The target here is a DUF600 family protein from Bhargavaea, and the chain shown may be only one domain of it. Its sequence reads: MDTTNLETTTQQLIETIIESVPADWDKIMFYGENRGERADYFYYFFRKDSPEFLPDAEMHYILDLDPTDYHEQTDKINHLILKLAGEFKALGREPFTTMTLMIDDAGGLDLNYGYDPLPFGRAEDYEMKFTKKYVVPEWKARGGRPEKSAMRRVFELFFK

The site is an exposed strand of the target, running from Gly107 to Gly114, with Tyr115 just beyond it and the loop residues Arg93 and Glu94 nearby. The binder is a minibinder of 64 residues, and this is the one we start from: MVELRKAVKNPRREATARLIRVPGSYIVELEIDDKEERESNIKQYSFKTRDAALEKYEEVARSL

Co-folded model of the target and the binder:
């Protein structure tokens, strides 16, 4: 059982996510979905030594990034999610439907795969639950405050 | 290079701990395949010294 392709694709995906963050960061929280013919994802990153965080969807607006570069990175990440799921199939394994990936700047990694069928929709349909489960606790642990914070801007984007 | 390894496997769960030497550091890896919850997880912790990595490895290995 040769898992070299799966390990290489995992490394490529992690590297691509890291390279897509245009600022100093110390934590990335990534969620991806494999829906067969398409993938979908979102992530958050925390600025280094700060309670401040940004969602990937907001970073190009806030940081004045080229929209073409953002779309190219998005396409590459989605392609790698699908490629990784295909490599599960190539090994005779049930392909995942969800993946959650936590990365820190000290070489820490936590990668979780889920296999439950996905409801009709998009990754962002889960985003509020994800942020309440992972992002908000981390923000609070870093001394984050509700008023006039990056967290407030995140809430306004996700329809309360 | 894997320097240390311990695994506990049963029909409900497979767990493996590894101490891995790589250029410039040591990695402690925990891999769990939870067959009842239908879930897979890989955690990695990086250390600059073998002594620090060994301490974490023994902690992780005891908890398998």
């Amino acid at each position: 059982m040769d898992t070299t392709n799966l390990e290489t694709t995992t490394q490529q995906l992690i590297e691509t996510i890291i390279e897509s963050v245009p600022a100093d960061w110390d934590k990335i929280m990534f969620y991806g979905e494999n829906r067969g013919e398409r993938a979908d994802y979102f992530y958050y990153f925390f600025r280094k030594d700060s309670p401040e965080f940004l969602p990937d969807a907001e970073m190009h607006y806030i940081l004045d990034l080229d929209p073409t570069d953002y779309h190219e990175q998005t396409d590459k990440i989605n392609h790698l999610i699908l490629k990784l799921a295909g490599e599960f199939k190539a090994l005779g394994r049930e392909p995942f439907t969800t993946m959650t990936l936590m990365i820190d700047d000290a070489g820490g990694l936590d990668l979780n795969y889920g296999y439950d069928p996905l409801p009709f929709g998009r990754a962002e349909d889960y985003e509020m639950k994800f942020t309440k489960k992972y992002v908000v606790p981390e923000w609070k642990a870093r001394g984050g405050r509700p008023e006039k914070s990056a967290m407030r801007r995140v809430f306004e984007l996700f329809f309360k | 290079m894997v320097e240390l390894r311990k695994a506990v496997k049963n029909p409900r769960r497979e767990a493996t701990a590894r101490l891995i030497r790589v250029p410039g550091s040591y990695i402690v890896e925990l891999e769990i395949d939870d067959k009842e919850e239908r879930e897979s997880n890989i955690k990695q912790y990086s250390f600059k010294t073998r002594d620090a990595a060994l301490e974490k490895y023994e902690e992780v290995a005891r908890s398998l």

Its fourth strand, residues 38 to 46, lies along the target's strand and pairs with it backbone to backbone. Around that pairing, side chains add their own contacts: binder Arg38 reaches the target's Glu94 and Tyr115, and binder Lys43 reaches the target's Asp110. Everything you hear today, structures and rankings alike, is computed by a prediction model, and nobody has tested it at the bench. Each mutant is compared with the reference, meaning the best design so far.

## K43L

The first mutation, K43L, swaps a charged side chain for a greasy one on the binder's pairing strand. The mutant ranks lower, so the reference stays. In the reference, Lys43 packs against the target's Asp110 and forms a salt bridge with it. Leu43 still packs there, but the salt bridge is gone. Leucine carries no charge to offer an aspartate, which probably explains the drop.

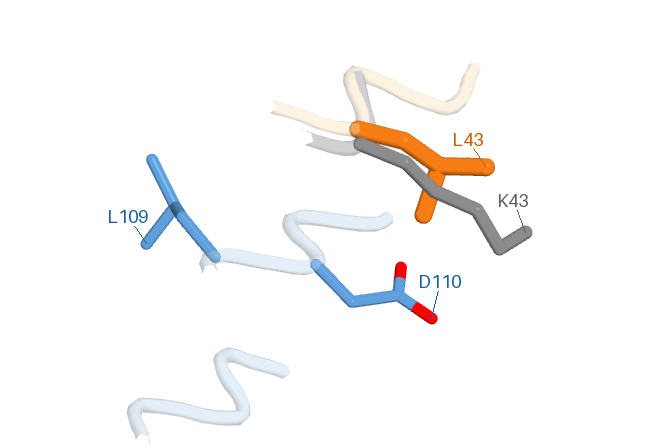
Binder mutation K43L beside the target's Leu109 and Asp110, with the old side chain in gray, the new one in orange and the target's residues in blue. In every panel, a dashed line is a polar contact in that particular model; the description keeps to bonds found in a majority of the models.

## R38I + N41R

Next come two mutations together, R38I and N41R. This mutant ranks far lower, and we keep the reference. Arg38 had a salt bridge with the target's Glu94 and a hydrogen bond to the backbone of Tyr115, while Asn41 bonded to Asp110 and to the backbone of Leu111. Now the model finds no placement it trusts. Isoleucine cannot replace arginine's charge, which may matter, but the pair doesn't tell us which mutation does the damage.

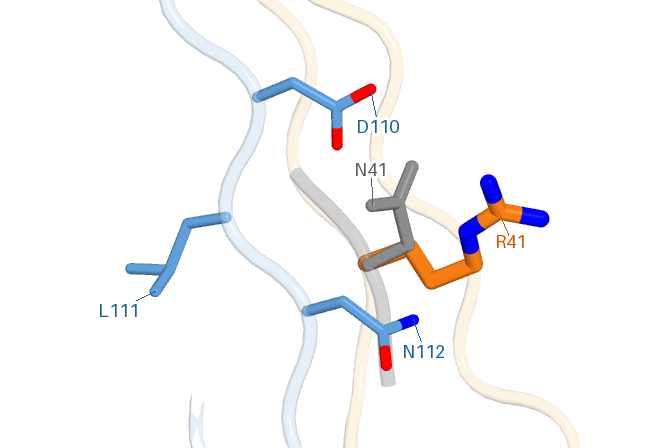
Binder mutation N41R, laid onto the earlier design's pose, near the target's Asp110, Leu111 and Asn112.

## R38K + S46H

Here R38K keeps a positive charge at the start of the strand, and S46H puts a larger ring near its end. The result ranks far lower, leaving the reference in place. Before the change, Arg38 holds the target's Glu94 and Tyr115, and Ser46 packs against Gly107. Afterward, the predicted docking is no longer reliable. Histidine's bulk beside a glycine could be a problem, as could the loss of arginine, and this mutant can't separate them.

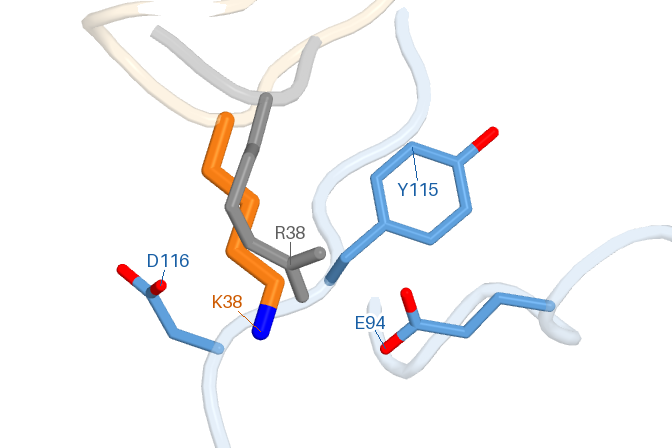
Binder mutation R38K near the target's Glu94, Tyr115 and Asp116.

## S40R + Q44F

S40R and Q44F both enlarge side chains on the pairing strand. Together they send the ranking far down, and the reference carries on. Ser40 had been bonding to the target's Asn112, Tyr113 and Tyr115, and Gln44 paired with Leu109 through its backbone while packing on it. The mutant has no dependable pose. One possibility is that the added size fits poorly, though either position could be responsible.

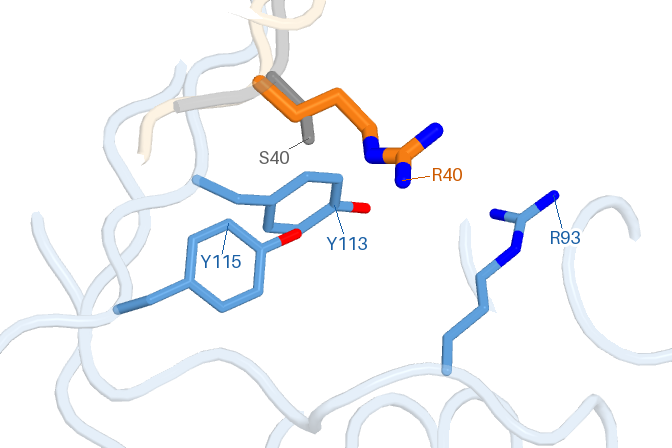
Binder mutation S40R near the target's Arg93, Tyr113 and Tyr115.

## R38F + E39F

Two phenylalanines now sit side by side: R38F and E39F. The mutant falls far below the reference, which remains our starting point. What goes is Arg38's set of contacts with the target's Glu94 and Tyr115, plus Glu39's hydrogen bond to Asn112. The model can't place the binder with confidence. Phenylalanine offers no charge to Glu94, a likely part of the trouble, but the two mutations arrive together.

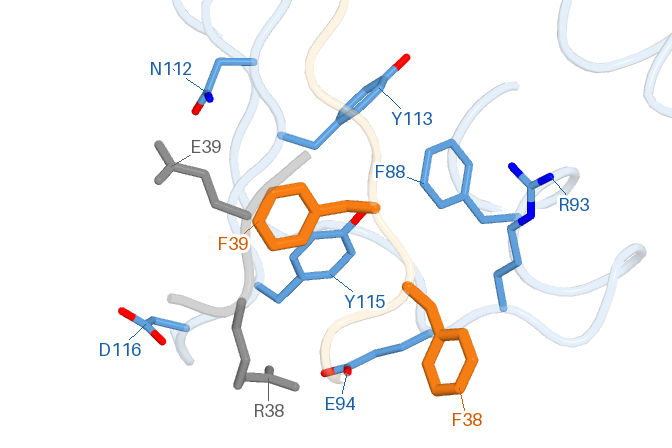
Binder mutations R38F and E39F, laid onto the earlier design's pose, near the target's Phe88, Arg93, Glu94, Asn112, Tyr113, Tyr115 and Asp116.

## R38M

This time Arg38 changes alone, to methionine. R38M ranks far lower, so the reference is unchanged. With no second mutation to share the blame, the loss belongs to this position. Arginine's salt bridge with the target's Glu94 and its bond to the Tyr115 backbone have no trustworthy successor in the prediction. Methionine is long and flexible but uncharged, so it plausibly fails for want of a charge.

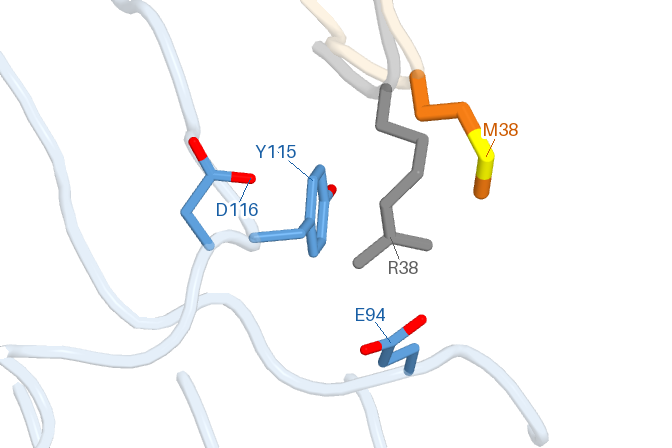
Binder mutation R38M near the target's Glu94, Tyr115 and Asp116.

## Q44N

Q44N is a small step: the same amide group on a shorter side chain. Even so, the mutant ranks lower, and the reference holds. The listed contacts don't explain it, because Asn44 still pairs backbone to backbone with the target's Leu109 and still packs on it. Perhaps the shorter side chain simply covers Leu109 less well, but that is a guess.

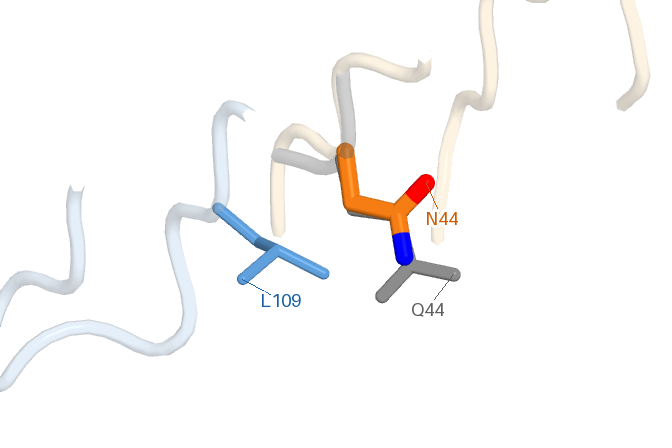
Binder mutation Q44N beside the target's Leu109.

## E39S

At the neighbor of Arg38, E39S trades a charged side chain for a small polar one. The ranking is essentially level, and the reference is not replaced. Glu39 made a hydrogen bond to the target's Asn112. Ser39 only grazes Tyr113 and Tyr115, and the bond from Ser40's backbone to Asn112 disappears too. Since the prediction hardly shifts, those bonds to Asn112 seem to contribute little.

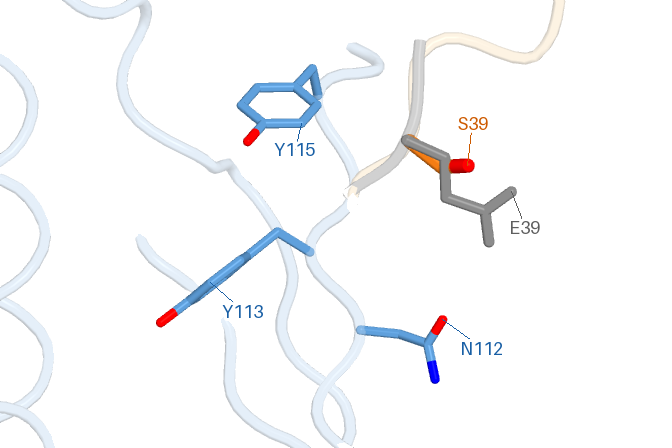
Binder mutation E39S near the target's Asn112, Tyr113 and Tyr115.

## K43N + Q44Y

K43N removes a charge, and Q44Y, right beside it, adds an aromatic ring. The pair ranks far lower, and we go on with the same reference. Lys43's salt bridge with the target's Asp110 and Gln44's pairing with Leu109 both lose their confident prediction. Asparagine can't form that salt bridge, which fits what K43L showed, yet the tyrosine may be just as much to blame.

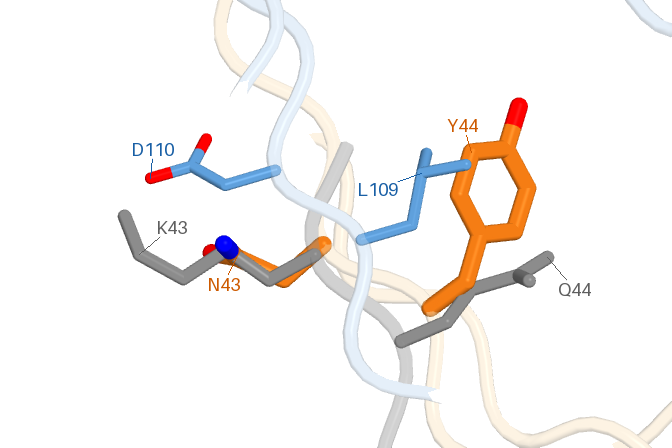
Binder mutations K43N and Q44Y near the target's Leu109 and Asp110.

## R38E + Q44L

R38E reverses the charge at position 38, and Q44L makes position 44 greasy. Far lower again is where this mutant lands, and the reference survives. The interface around the target's Glu94, Tyr115 and Leu109 is no longer predicted with any certainty. A glutamate facing Glu94 would set like charge against like, a reasonable suspect, although Q44L is untested on its own.

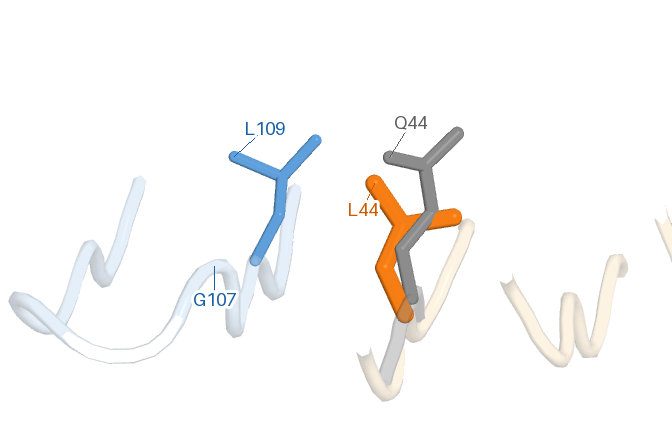
Binder mutation Q44L, laid onto the earlier design's pose, near the target's Gly107 and Leu109.

## I42K + Q44N

Q44N returns, now joined by I42K. The double mutant ranks far lower, and the reference stays put. Ile42 and Gln44 pair through their backbones with the target's Leu111 and Leu109, and here that arrangement is lost from the confident prediction. Q44N alone cost less, so I42K appears to add harm, perhaps because a charged lysine suits the surroundings of Leu111 poorly.

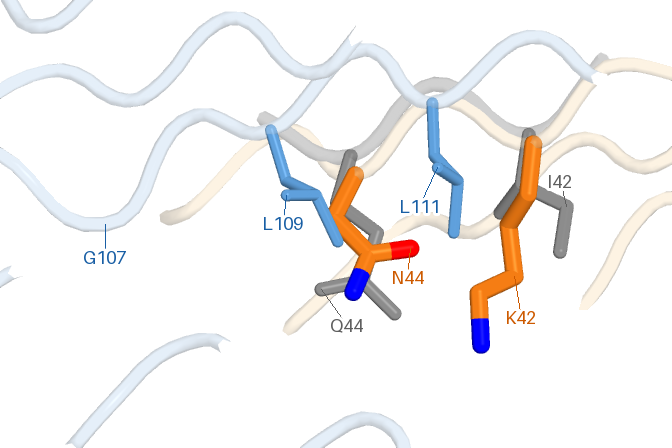
Binder mutations I42K and Q44N near the target's Gly107, Leu109 and Leu111.

## N41T + S46F

N41T shortens a polar side chain, and S46F places a large ring near the target's Gly107. Together they rank far lower, with no change of reference. Asn41's bonds to the target's Asp110 and the Leu111 backbone go, along with Ser46's packing on Gly107, and no credible pose replaces them. Threonine lacks asparagine's amide, and phenylalanine is much bulkier than serine; either could be the cause.

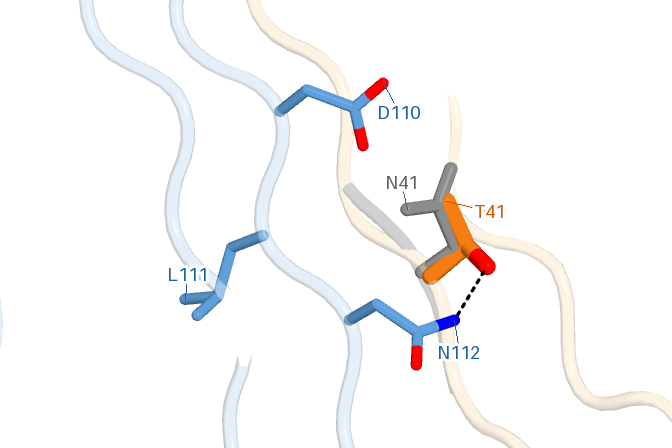
Binder mutation N41T near the target's Asp110, Leu111 and Asn112.

## E39R + Y45W

E39R flips a charge, while Y45W exchanges one aromatic for a larger one. This mutant ranks higher and becomes the new reference. The contacts offer only a partial account. Arg39 merely brushes the target's Tyr113 and Tyr115, and Trp45 brushes Gly107, where Tyr45 had no steady contact. Asn41 picks up contact with Asn112 as Ser40's backbone bond there is lost. Which mutation helps, we can't say.

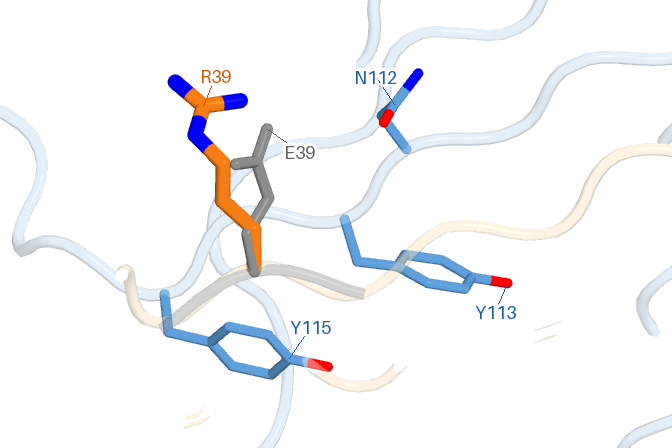
Binder mutation E39R near the target's Asn112, Tyr113 and Tyr115.

## S40W

On the new reference, S40W turns a small side chain into the largest one available. The mutant ranks higher, and it is carried forward. Ser40 packed on the target's Tyr113 and Tyr115. Trp40 keeps the backbone pairing with Tyr113 and now packs on Leu6, Phe88, Arg93 and Tyr113. Binder Asp33 also gains a salt bridge with Arg93, though Arg38 gives up its bond to the Tyr115 backbone. A broad aromatic surface among greasy and aromatic neighbors is the likely benefit.

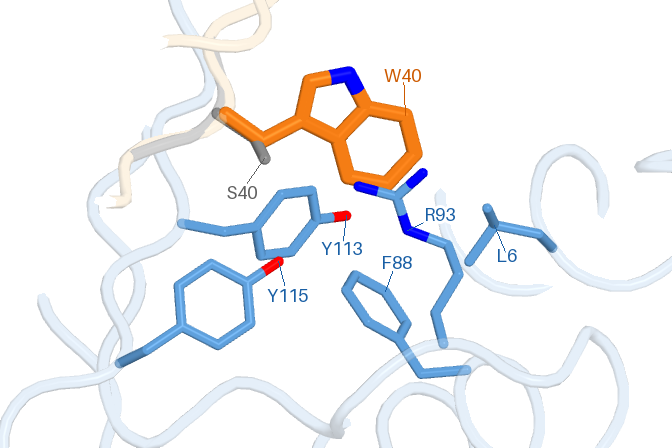
Binder mutation S40W near the target's Leu6, Phe88, Arg93, Tyr113 and Tyr115.

## R38K

R38K comes back, this time alone and on the improved background. It ranks far lower, so the S40W mutant remains the reference. Arg38 had a salt bridge with the target's Glu94 and packed on Tyr115; with Lys38, the model loses its confident pose. Lysine is positive as well, so charge by itself seems insufficient. Arginine's larger, flatter end group, able to make more hydrogen bonds, is probably what counts.

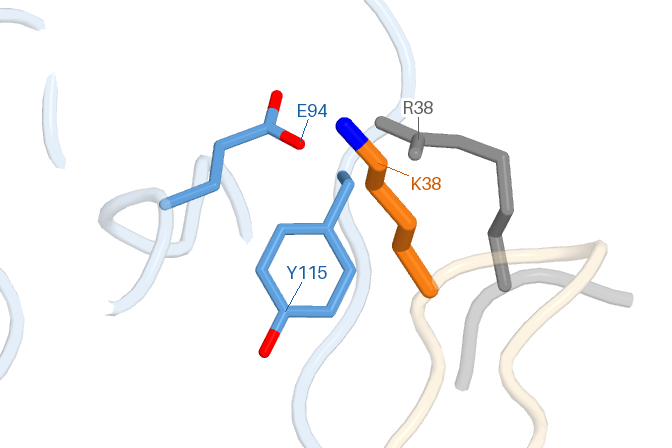
Binder mutation R38K, laid onto the earlier design's pose, near the target's Glu94 and Tyr115.

## E31N + R39Q

The last mutant combines E31N, on the binder's third strand, with R39Q. It ranks higher and takes over as the reference. Position 31 has no steady contact with the target before or after. Gln39 forms a hydrogen bond to the target's Asn112, which Arg39 only grazed, and Arg38 regains its bond to the Tyr115 backbone. A neutral polar side chain plausibly suits Asn112, but E31N could contribute in ways the contacts don't show.

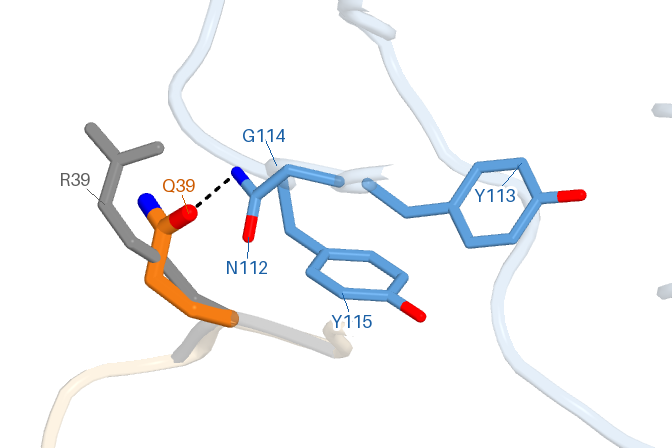
Binder mutation R39Q near the target's Asn112, Tyr113, Gly114 and Tyr115.

That mutant is the best of the series, predicted to be far better than the starting design. It carries E31N, E39Q, S40W and Y45W: MVELRKAVKNPRREATARLIRVPGSYIVELNIDDKEERQWNIKQWSFKTRDAALEKYEEVARSL

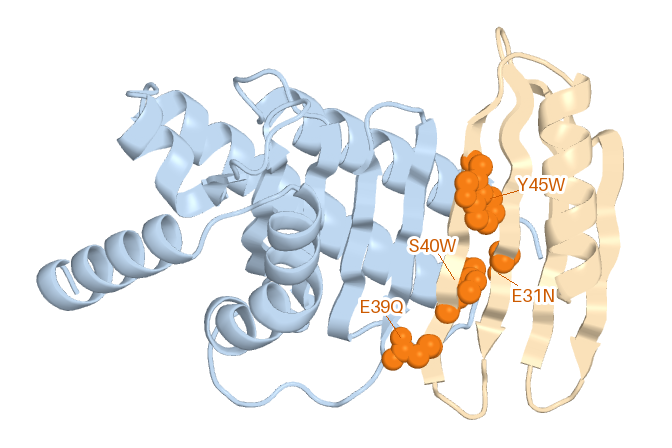
The whole final complex, with the target in pale blue, the binder in pale orange, and the side chains that differ from the start shown as orange spheres.

## What this target wants from a binder

The predictions favor a binder strand that pairs with the target's strand from Leu109 to Tyr113, held in place by a few particular side chains. Position 38 is the strictest: keep arginine for Glu94 and Tyr115, since lysine and methionine each fail alone, and every pair that replaces it fails too. Position 40 favors tryptophan, which reaches Leu6, Phe88, Arg93 and Tyr113. Position 43 favors a positive charge for Asp110, and leucine there costs some predicted binding.

Position 44 favors glutamine over asparagine; larger or greasier choices appear only in failed pairs, so they remain doubtful. Keeping Asn41, Ile42 and Ser46 is the cautious choice, because their replacements also fail only in company. Position 39 is forgiving, with glutamine in the best design. The gains that include Trp45 and Asn31 came in pairs, so their own worth is still open.